A nanobody against a RidA family protein

The starting design was a nanobody of 118 residues, modelled against a RidA family protein, where it sat on a surface made mostly of loops. Every structure and outcome we will look at was predicted by computer, and none was tested in the laboratory.

The target sequence: MKKLGMAVMAAAMLAMPLATRAQGVTVKHIQPEGKVIADAVWAGDTLYCSGQLADPVTPADAAKGTPAVYGDTKTQAFSALTKIKALLKSQGLDMKDVVKMTVFLAADPAKGNQLDFAGLQAAYTQFFGTKEQPNKPARSAMQVAALVVPWGLVEIEVIAVRSK

The starting nanobody: EVQLVESGGGVVQPGRSLRLSCAASGFIISGYDMHWVRQAPGKGLEWIGNIEYFGKTLYNPSLKSLVTISRDDSTNTLYLQMNSLRAEDTAIYYCAREDSGPGGGFYWGKGTLVTVSS

Predicted structure:
């Protein structure tokens, strides 16, 4: 079991230089038709996910003059994290595989124009550090002057890794 | 000051096409979801469709094959292309900016009248 296996492995390694290729990282873009940016990009075993904003809780009805409702920071964060989980599952991963999280918070006018960190935490702790999912990502959270949408209170991006 | 000014209305024969414009000032049009809505004589408001801030369009299913919404970010202008016009398309056409933030609502243009008549 241990004698010829080592010689065969050495011969296989010598044959590989004939490929004369750079030891680069395989890159795969997960980019659905009709979107301007990818949902995520694989670089080797590392998945770089685009930032997620919330889906509306209530859709707009322009004929009635009612804009879409996205909710408070907690509601928006829960929506964003649910979307991230779905994306990870589509790639054979789950929230346990998230290694880095970056959270961009906007001030909430309904919270005295301050970021709602408690709202973020109330959503976040439903996905991380639970009995069912005990892992916690390395995380930064910060207030920004604005998100790209005027209703946006939180945007979340993650990096995940396919671990062994 | 936020302003929306529709133009391009008028009298048009059935079966023809018409393009309406909505010139926006006081804000950047690509930062908002923008809507077209119409009101036929004696009727309530009817939603035509929208263009979301990153360019996705959604349409009233009953009008989807007849209308196209677009915008030109360099001129800060929203467009409504209407094809195969019918007498029932006679209405005042409004553009509107959706404001979904706290204290939100819609900012409406003045409207432009389209009359489809032979």
């Amino acid at each position: 079991m241990k004698k010829l296996g080592m010689a065969v492995m050495a011969a296989a390694m010598l044959a590989m230089p004939l490929a004369t290729r750079a030891q680069g990282v395989t890159v795969k873009h997960i980019q659905p038709e009709g979107k301007v940016i990818a949902d995520a990009v694989w670089a080797g075993d590392t998945l770089y996910c685009s930032g997620q904003l919330a889906d509306p809780v209530t859709p707009a009805d322009a004929a009635k003059g009612t804009p879409a409702v996205y909710g408070d920071t907690k509601t928006q964060a829960f929506s964003a994290l649910t979307k991230i989980k779905a994306l990870l599952k589509s790639q054979g991963l789950d929230m346990k595989d998230v290694v880095k999280m970056t959270v961009f918070l906007a001030a909430d006018p309904a919270k005295g124009n301050q970021l709602d960190f408690a709202g973020l935490q109330a959503a976040y702790t439903q996905f991380f550090g639970t009995k069912e999912q005990p892992n916690k990502p390395a995380r930064s959270a910060m207030q920004v002057a604005a998100l790209v949408v005027p209703w946006g209170l939180v945007e979340i991006e993650v990096i995940a890794v396919r671990s062994k | 000051e936020v302003q929306l000014v529709e133009s391009g209305g008028g009298v048009v024969q059935p079966g023809r096409s018409l393009r309406l414009s909505c010139a926006a000032s006081g804000f950047i049009i690509s930062g908002y979801d923008m809507h077209w809505v119409r009101q036929a004589p004696g009727k309530g408001l009817e939603w035509i469709g929208n263009i979301e801030y990153f360019g996705k369009t959604l349409y009233n299913p009953s009008l989807k094959s007849l209308v196209t919404i677009s915008r030109d970010d360099s001129t800060n202008t929203l467009y409504l292309q209407m094809n195969s016009l019918r007498a029932e398309d006679t209405a005042i056409y409004y553009c509107a900016r959706e404001d979904s933030g706290p204290g939100g609502g819609f900012y409406w243009g003045k409207g432009t009248l389209v009359t489809v008549s032979s």

Residues are numbered sequentially along each chain, without an antibody numbering scheme. On one side of the site, the nanobody met the target stretch from Ala62 to Tyr70, using Glu98, Ser100 and Phe106 of its third binding loop, CDR3, along with His35 of CDR1 and Leu45 of the framework. On the other, Tyr32 of CDR1 and Tyr53 of CDR2 rested on the target loop carrying Val149, Pro150 and Trp151. Pro102 of CDR3 reached the target's Pro109. Each mutant was made from, and compared with, the best design so far, which I will call the current lead. All changes were in the nanobody.

1. The first mutant changed Phe106 to Gln in CDR3, and this was predicted to impair binding. The phenylalanine ring had lain against the target's Ala62, Gly65, Thr66 and Pro67. Small residues like these leave the backbone exposed and offer a shallow surface that a flat ring can cover. With glutamine, the nanobody could not be placed on the target with confidence, so we have no new contacts to read. A flexible, polar side chain was probably a poor substitute for the ring, and the starting design remained the current lead.

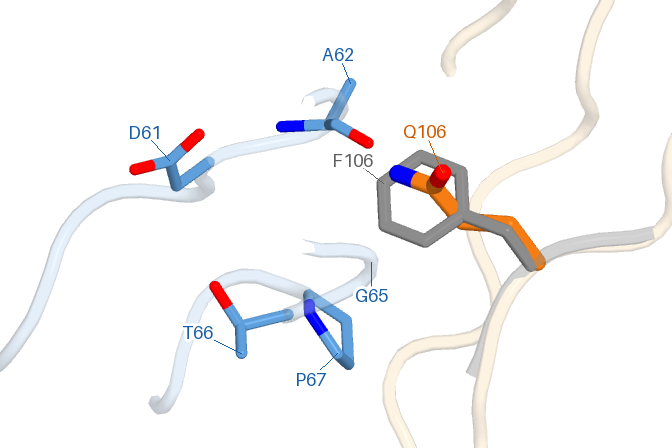
Phe106 to Gln is laid onto the earlier design's pose beside target Ala62, Gly65, Thr66 and Pro67, with the old side chain gray, the new one orange and the target's residues blue. Throughout, dashed lines are the polar contacts of just the one model drawn; the text counts only contacts that most of the models share.

2. Next came Ser100 to Arg together with Pro102 to Ala, both in CDR3, a pair that was expected to hurt. Ser100 had nestled against the target's Tyr70 and Trp151, and Pro102 against its Pro109. No reliable arrangement emerged for the mutant. A long, charged arginine may have fitted badly beside those aromatic rings, or the loop may have missed its proline; this mutant could not separate the two. Neither change was kept.

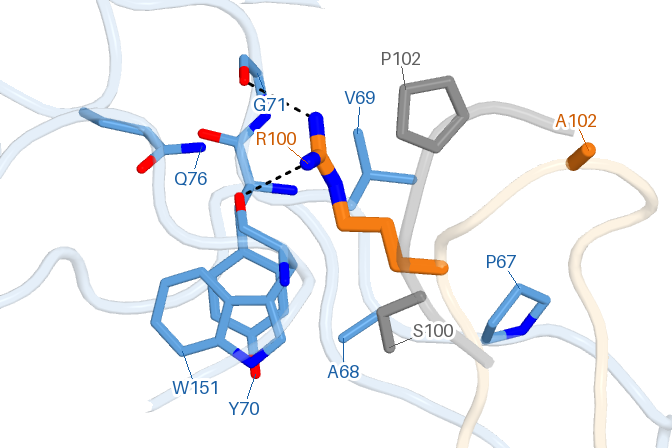
Ser100 to Arg and Pro102 to Ala are shown with target residues including Pro67, Ala68, Tyr70 and Trp151.

3. Tyr53 to Phe, in CDR2, was predicted to be tolerated, with about the same result as the current lead. The tyrosine had rested on the target's Val149. Phenylalanine kept that contact and also reached the target's Leu53, while elsewhere the nanobody's Tyr32 lost its contact with target Pro150. The hydroxyl seemed dispensable on this hydrophobic patch, and the gain and the loss may have cancelled. The current lead kept its tyrosine.

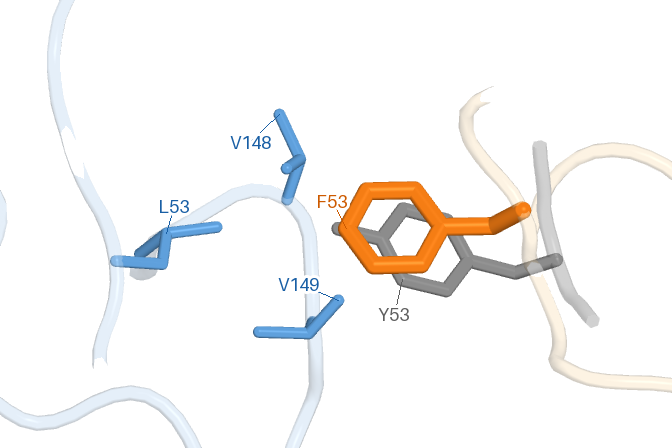
Tyr53 to Phe is shown with target Leu53, Val148 and Val149.

4. With His35 to Tyr, at the end of CDR1, predicted affinity was lower. The histidine had touched Ala62, in a small helical segment of the target, and the mutant's position on the target was uncertain. One reading is that there was room here for a five-membered ring but too little for the longer tyrosine. Histidine stayed.

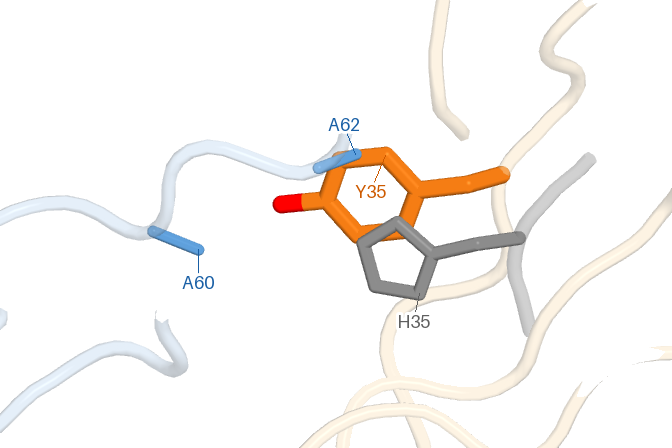
His35 to Tyr is shown with target Ala60 and Ala62.

5. Pro102 to Ala, this time alone, was predicted to be damaging. The proline had leaned on the target's Pro109, whereas the alanine mutant gave no dependable model of the complex. Proline both offers a nonpolar ring and restricts the backbone, so it may have helped to shape CDR3 as well. This change was thus enough to hurt by itself, which left the effect of the arginine in the second mutant unknown. The proline was retained.

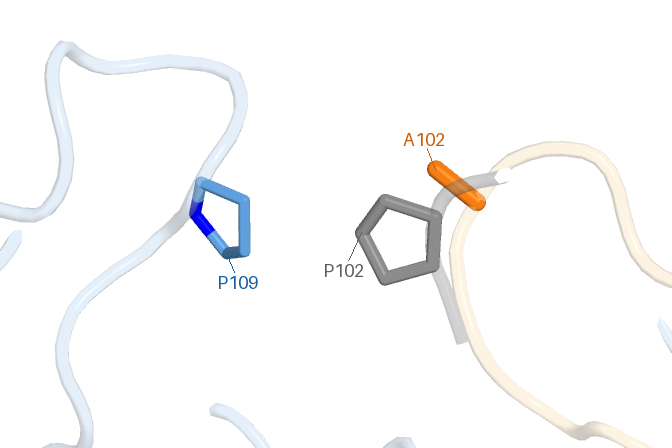
Pro102 to Ala is laid onto the earlier design's pose near target Pro109.

6. Glu98 to Thr and Pro102 to Glu, made together in CDR3, were predicted to impair binding. Glu98 had lain along the target's Pro67 and formed a hydrogen bond to the backbone of its Ala68. The mutant had no well-defined place on the target. Threonine may have been too short to make that bond, but the proline that met target Pro109 was gone too, so we cannot blame either change alone. Both were dropped.

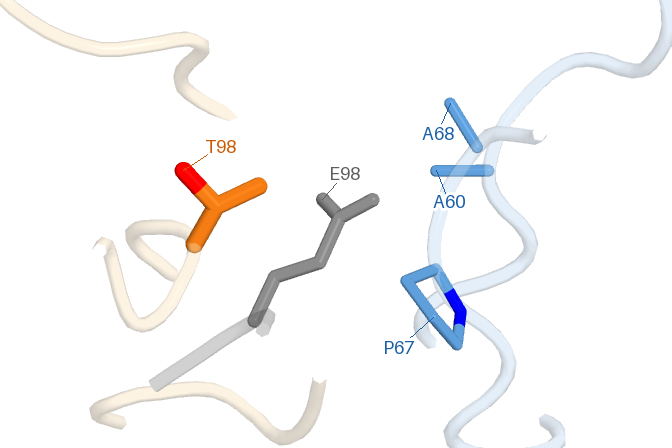
Glu98 to Thr is shown with target Ala60, Pro67 and Ala68.

7. Back in CDR2, Tyr53 to His was expected to hurt. Where tyrosine had covered the target's Val149, histidine left the complex too uncertain to assign contacts. Recall that phenylalanine had been tolerated here. Taken together, the two mutants suggested that this patch preferred a large hydrophobic ring to a smaller, more polar one. The current lead was unchanged.

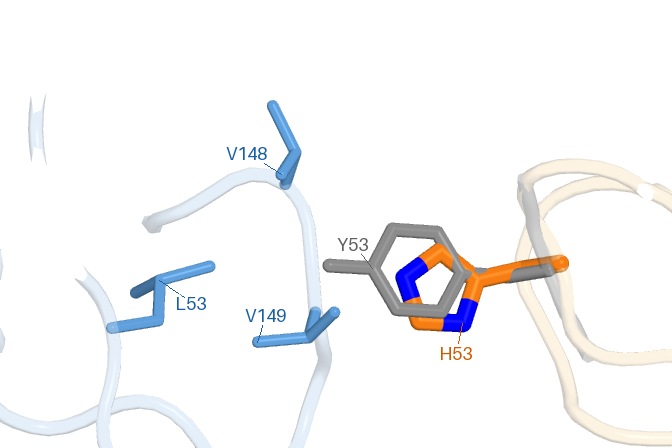
Tyr53 to His is laid onto the earlier design's pose beside target Leu53, Val148 and Val149.

8. Changing Glu98 to Ile in CDR3 gave a lower predicted affinity. Isoleucine could in principle lie against the target's Pro67, as glutamate had, but its side chain cannot hydrogen-bond to the backbone of target Ala68. No trustworthy pose was found. Because this change came alone, it showed that position 98 mattered in its own right, probably for both its reach and its polar tip. Glutamate stayed.

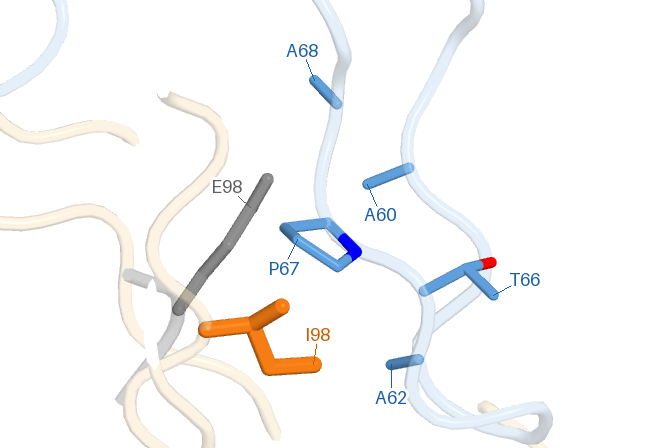
Glu98 to Ile is laid onto the earlier design's pose near target Thr66, Pro67 and Ala68.

9. Gly105 to Phe, also in CDR3, was predicted to be neutral for binding. The glycine had only grazed the target's Pro67, and phenylalanine, for all its bulk, did no more. The position apparently had room for a ring but offered it little target surface to cover. The change was not carried forward.

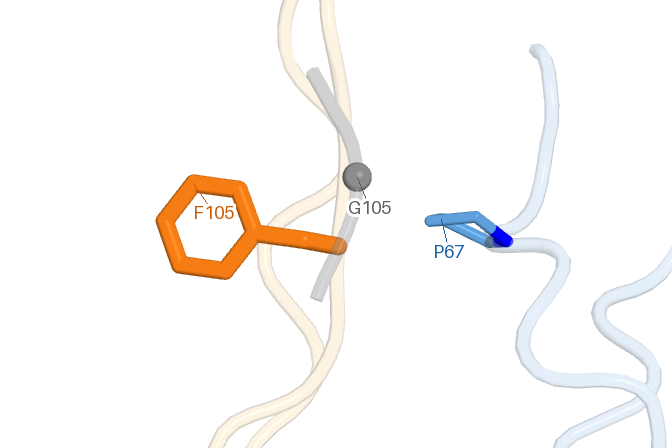
Gly105 to Phe is shown with target Pro67.

10. Gly31 to Arg, in CDR1, was predicted to improve binding greatly. The glycine had made only glancing contact with the target's Pro150. Arginine reached into that same loop and hydrogen-bonded to the backbone of Leu147 and Val148. Notice that both of these target residues are hydrophobic. Such a loop can still present backbone carbonyls, and arginine has the length and the hydrogen bond donors to engage them, which probably explained the gain. This mutant became the current lead.

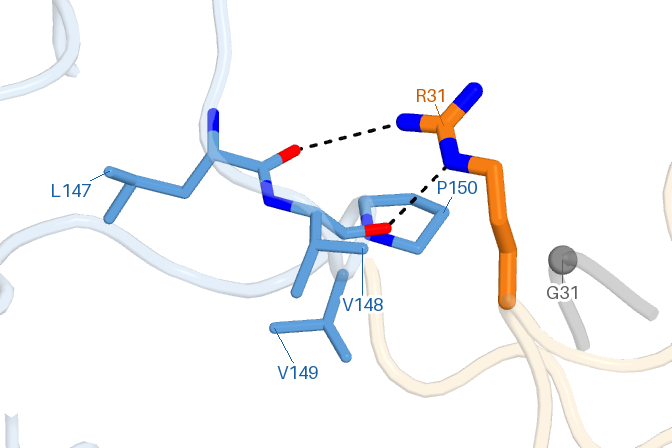
Gly31 to Arg is shown with target Leu147, Val148, Val149 and Pro150.

11. On that background, Ser100 to Trp in CDR3 was predicted to be severely damaging. In the current lead, the serine sat against the target's Tyr70 and Trp151 and also hydrogen-bonded to the backbone of its Ala68. Tryptophan kept the aromatic neighbours and added target Pro150, but lost the hydrogen bond. Touching more of the target was evidently not enough, and the spot seemed to suit a small polar side chain. Serine was retained.

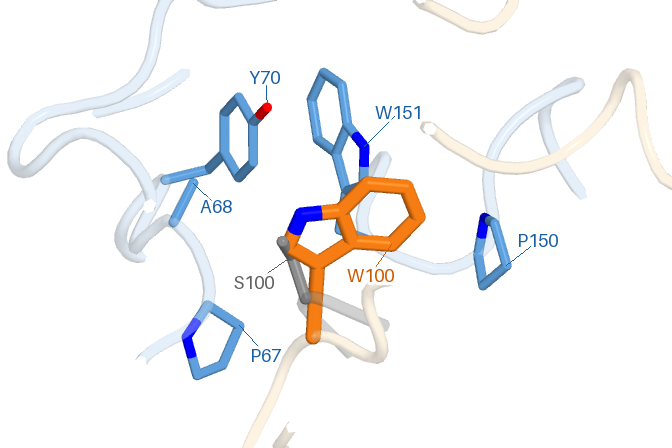
Ser100 to Trp is shown with target Ala68, Tyr70, Pro150 and Trp151.

12. For Tyr32 to Arg, in CDR1, predicted affinity was far lower. Both side chains touched the target's Pro150, but with arginine the nanobody shifted on the target. The contact at this position therefore did not explain the loss by itself. Aromatic rings stack well on proline, and the tyrosine may have held the nanobody in an orientation that a flexible chain could not. The change was discarded.

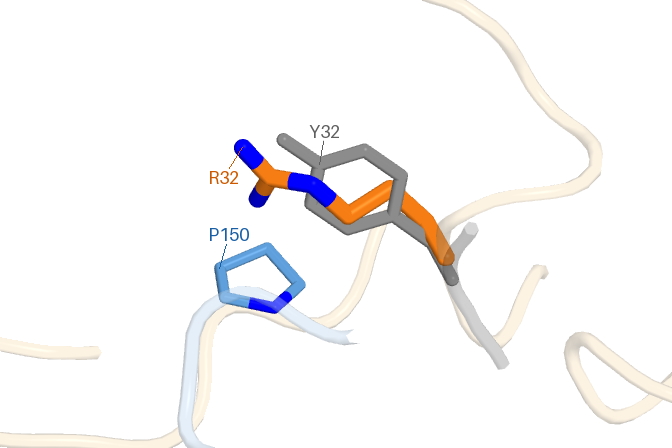
Tyr32 to Arg is shown with target Pro150.

13. Phe54 to Asp and Leu58 to Asn, together in CDR2, were predicted to be advantageous. The phenylalanine had merely brushed the target's Gly34, Lys35 and Val36. Aspartate formed a salt bridge with that lysine, and its backbone hydrogen-bonded to the backbone of Val36. Elsewhere, the nanobody's Arg31 gained a contact with target Pro150. Position 58 had no consistent contact with the target before or after. The new charge pair was a plausible source of the gain, although neither change was tested alone. Both were carried forward, with Arg31, in the current lead.

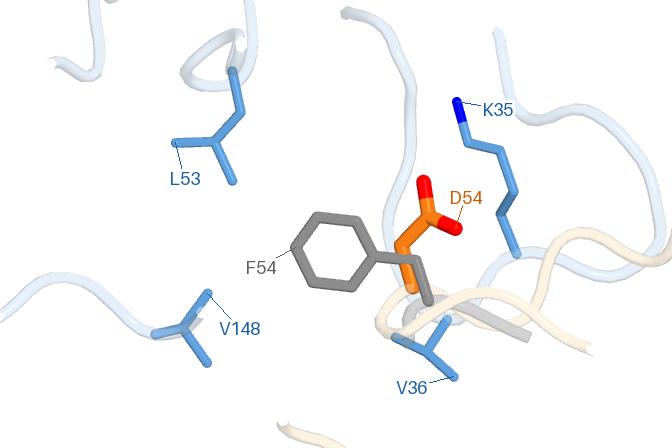
Phe54 to Asp is shown with target Lys35, Val36, Leu53 and Val148.

14. The next mutant combined Glu98 to Leu with Ser100 to Ile in CDR3, and was expected to hurt badly. Both original residues had hydrogen-bonded to the backbone of the target's Ala68, with Glu98 also resting on its Pro67 and Ser100 on its Tyr70 and Trp151. The mutant could not be positioned reliably. Hydrocarbon side chains cannot make those bonds, a likely reason for the loss, though the share of each change was unknown. Neither was kept.

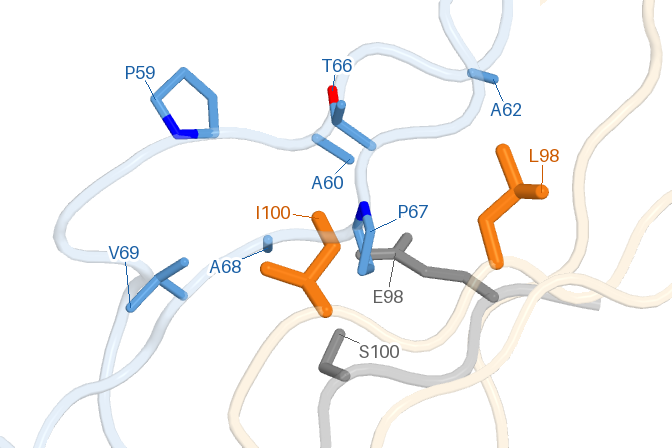
Glu98 to Leu and Ser100 to Ile are laid onto the earlier design's pose near target Thr66, Pro67, Ala68 and Val69.

15. Phe106 to Met, in CDR3, was predicted to impair binding severely. The ring had still covered the target's Ala62, Gly65, Thr66 and Pro67, and without it no convincing complex emerged. Methionine is hydrophobic and the glutamine tried earlier is polar, yet neither could stand in. Hydrophobicity alone thus appeared insufficient, and the broad, rigid face of the ring was probably what counted. Phenylalanine stayed.

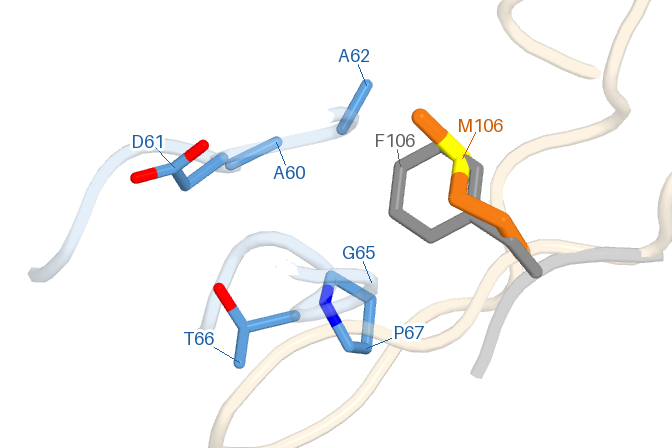
Phe106 to Met is laid onto the earlier design's pose beside target Ala62, Gly65, Thr66 and Pro67.

16. With Arg31 to Lys in CDR1 and Asp54 to Gly in CDR2, predicted affinity was much lower. Arg31 had bonded to the target backbone at Leu147 and Val148, while Asp54 had paired with the target's Lys35. The mutant's placement was too doubtful to interpret. Lysine keeps the positive charge but lacks arginine's broad, planar array of donors, and glycine cannot form a salt bridge. Either loss, or both, could have been responsible, and the current lead stood.

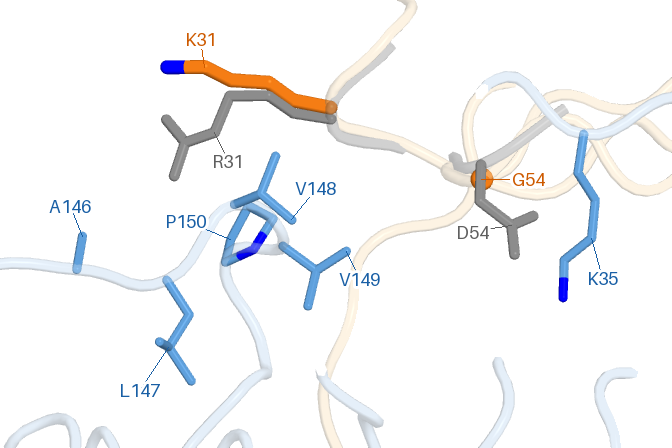
Arg31 to Lys and Asp54 to Gly are laid onto the earlier design's pose near target Lys35, Leu147, Val148 and Pro150.

17. Arg31 to Ser and Tyr32 to Ser, side by side in CDR1, were predicted to be highly damaging. Both original residues had pressed against the target's Pro150, and the arginine had also bonded to the nearby backbone. No clear binding mode remained. The serines were presumably too short to engage that loop in the same way, though their separate effects could not be told apart. The pair was set aside.

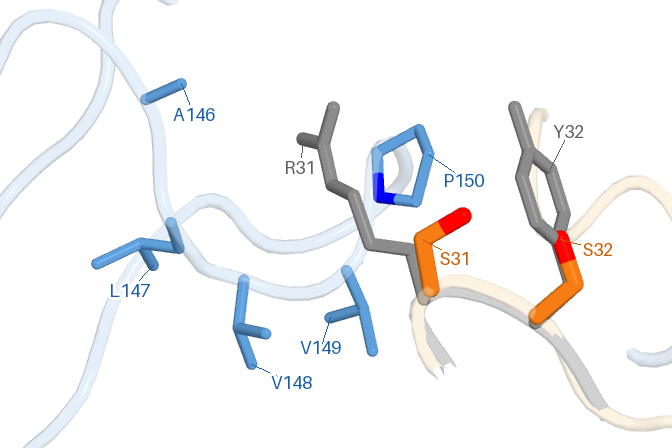
Arg31 to Ser and Tyr32 to Ser are laid onto the earlier design's pose beside target Ala146 through Pro150.

18. Arg31 to Val in CDR1, with Glu98 to Val in CDR3, was expected to hurt a great deal. The arginine had hydrogen-bonded to the target backbone at Leu147 and Val148, and the glutamate at Ala68. How the mutant would sit was left unresolved. A short, nonpolar valine can supply neither interaction, so both sides of the site may have suffered, but neither change was isolated. The current lead was retained.

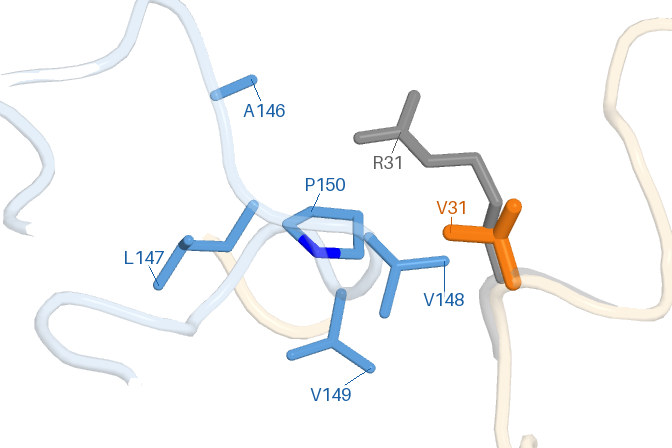
Arg31 to Val is laid onto the earlier design's pose beside target Ala146 through Pro150.

The best design overall was the thirteenth mutant, which differed from the start by Gly31 to Arg, Phe54 to Asp and Leu58 to Asn. Its predicted affinity was far higher than that of the starting design, and its interface was modelled with confidence. In that model, the nanobody's Tyr53 covered target Leu53, Val148 and Val149, and the backbone of its Lys56 hydrogen-bonded to the backbone of target Gly34.

The final nanobody: EVQLVESGGGVVQPGRSLRLSCAASGFIISRYDMHWVRQAPGKGLEWIGNIEYDGKTNYNPSLKSLVTISRDDSTNTLYLQMNSLRAEDTAIYYCAREDSGPGGGFYWGKGTLVTVSS

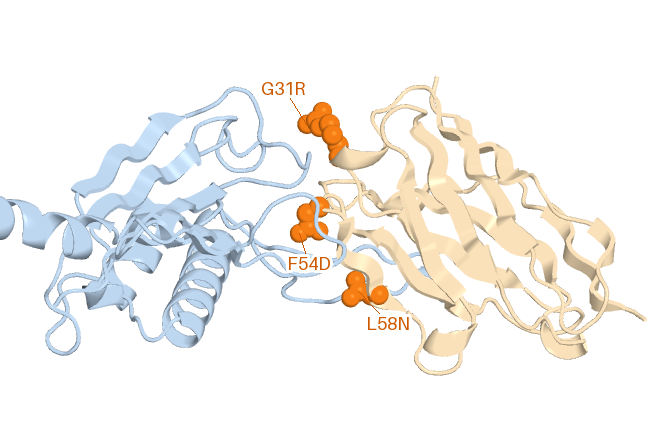
The whole final complex is shown with the target pale blue, the nanobody pale orange and the side chains that differ from the start as orange spheres.

So what did this target want from a binder? The predictions favored polar side chains able to reach its exposed loop backbone: arginine at nanobody position 31 for target Leu147 and Val148, and glutamate at 98 with a small serine at 100 for target Ala68. Around these they favored aromatic rings, with tyrosine at 32 on target Pro150, tyrosine or phenylalanine at 53 on the patch around target Val149, and phenylalanine at 106 across the target surface from Ala62 to Pro67. They also favored aspartate at 54, facing target Lys35, though it was only ever tested with asparagine at 58.

The nanobody's His35 and Pro102 were best left alone, even though the proline was not among the main contacts of the final model, and extra bulk at 105 brought no predicted benefit. The changes to avoid, by these predictions, were trading backbone hydrogen bonds for hydrophobic bulk, enlarging positions 35 or 100, putting a smaller, polar ring at 53, and replacing the rings at 32 or 106 with flexible chains.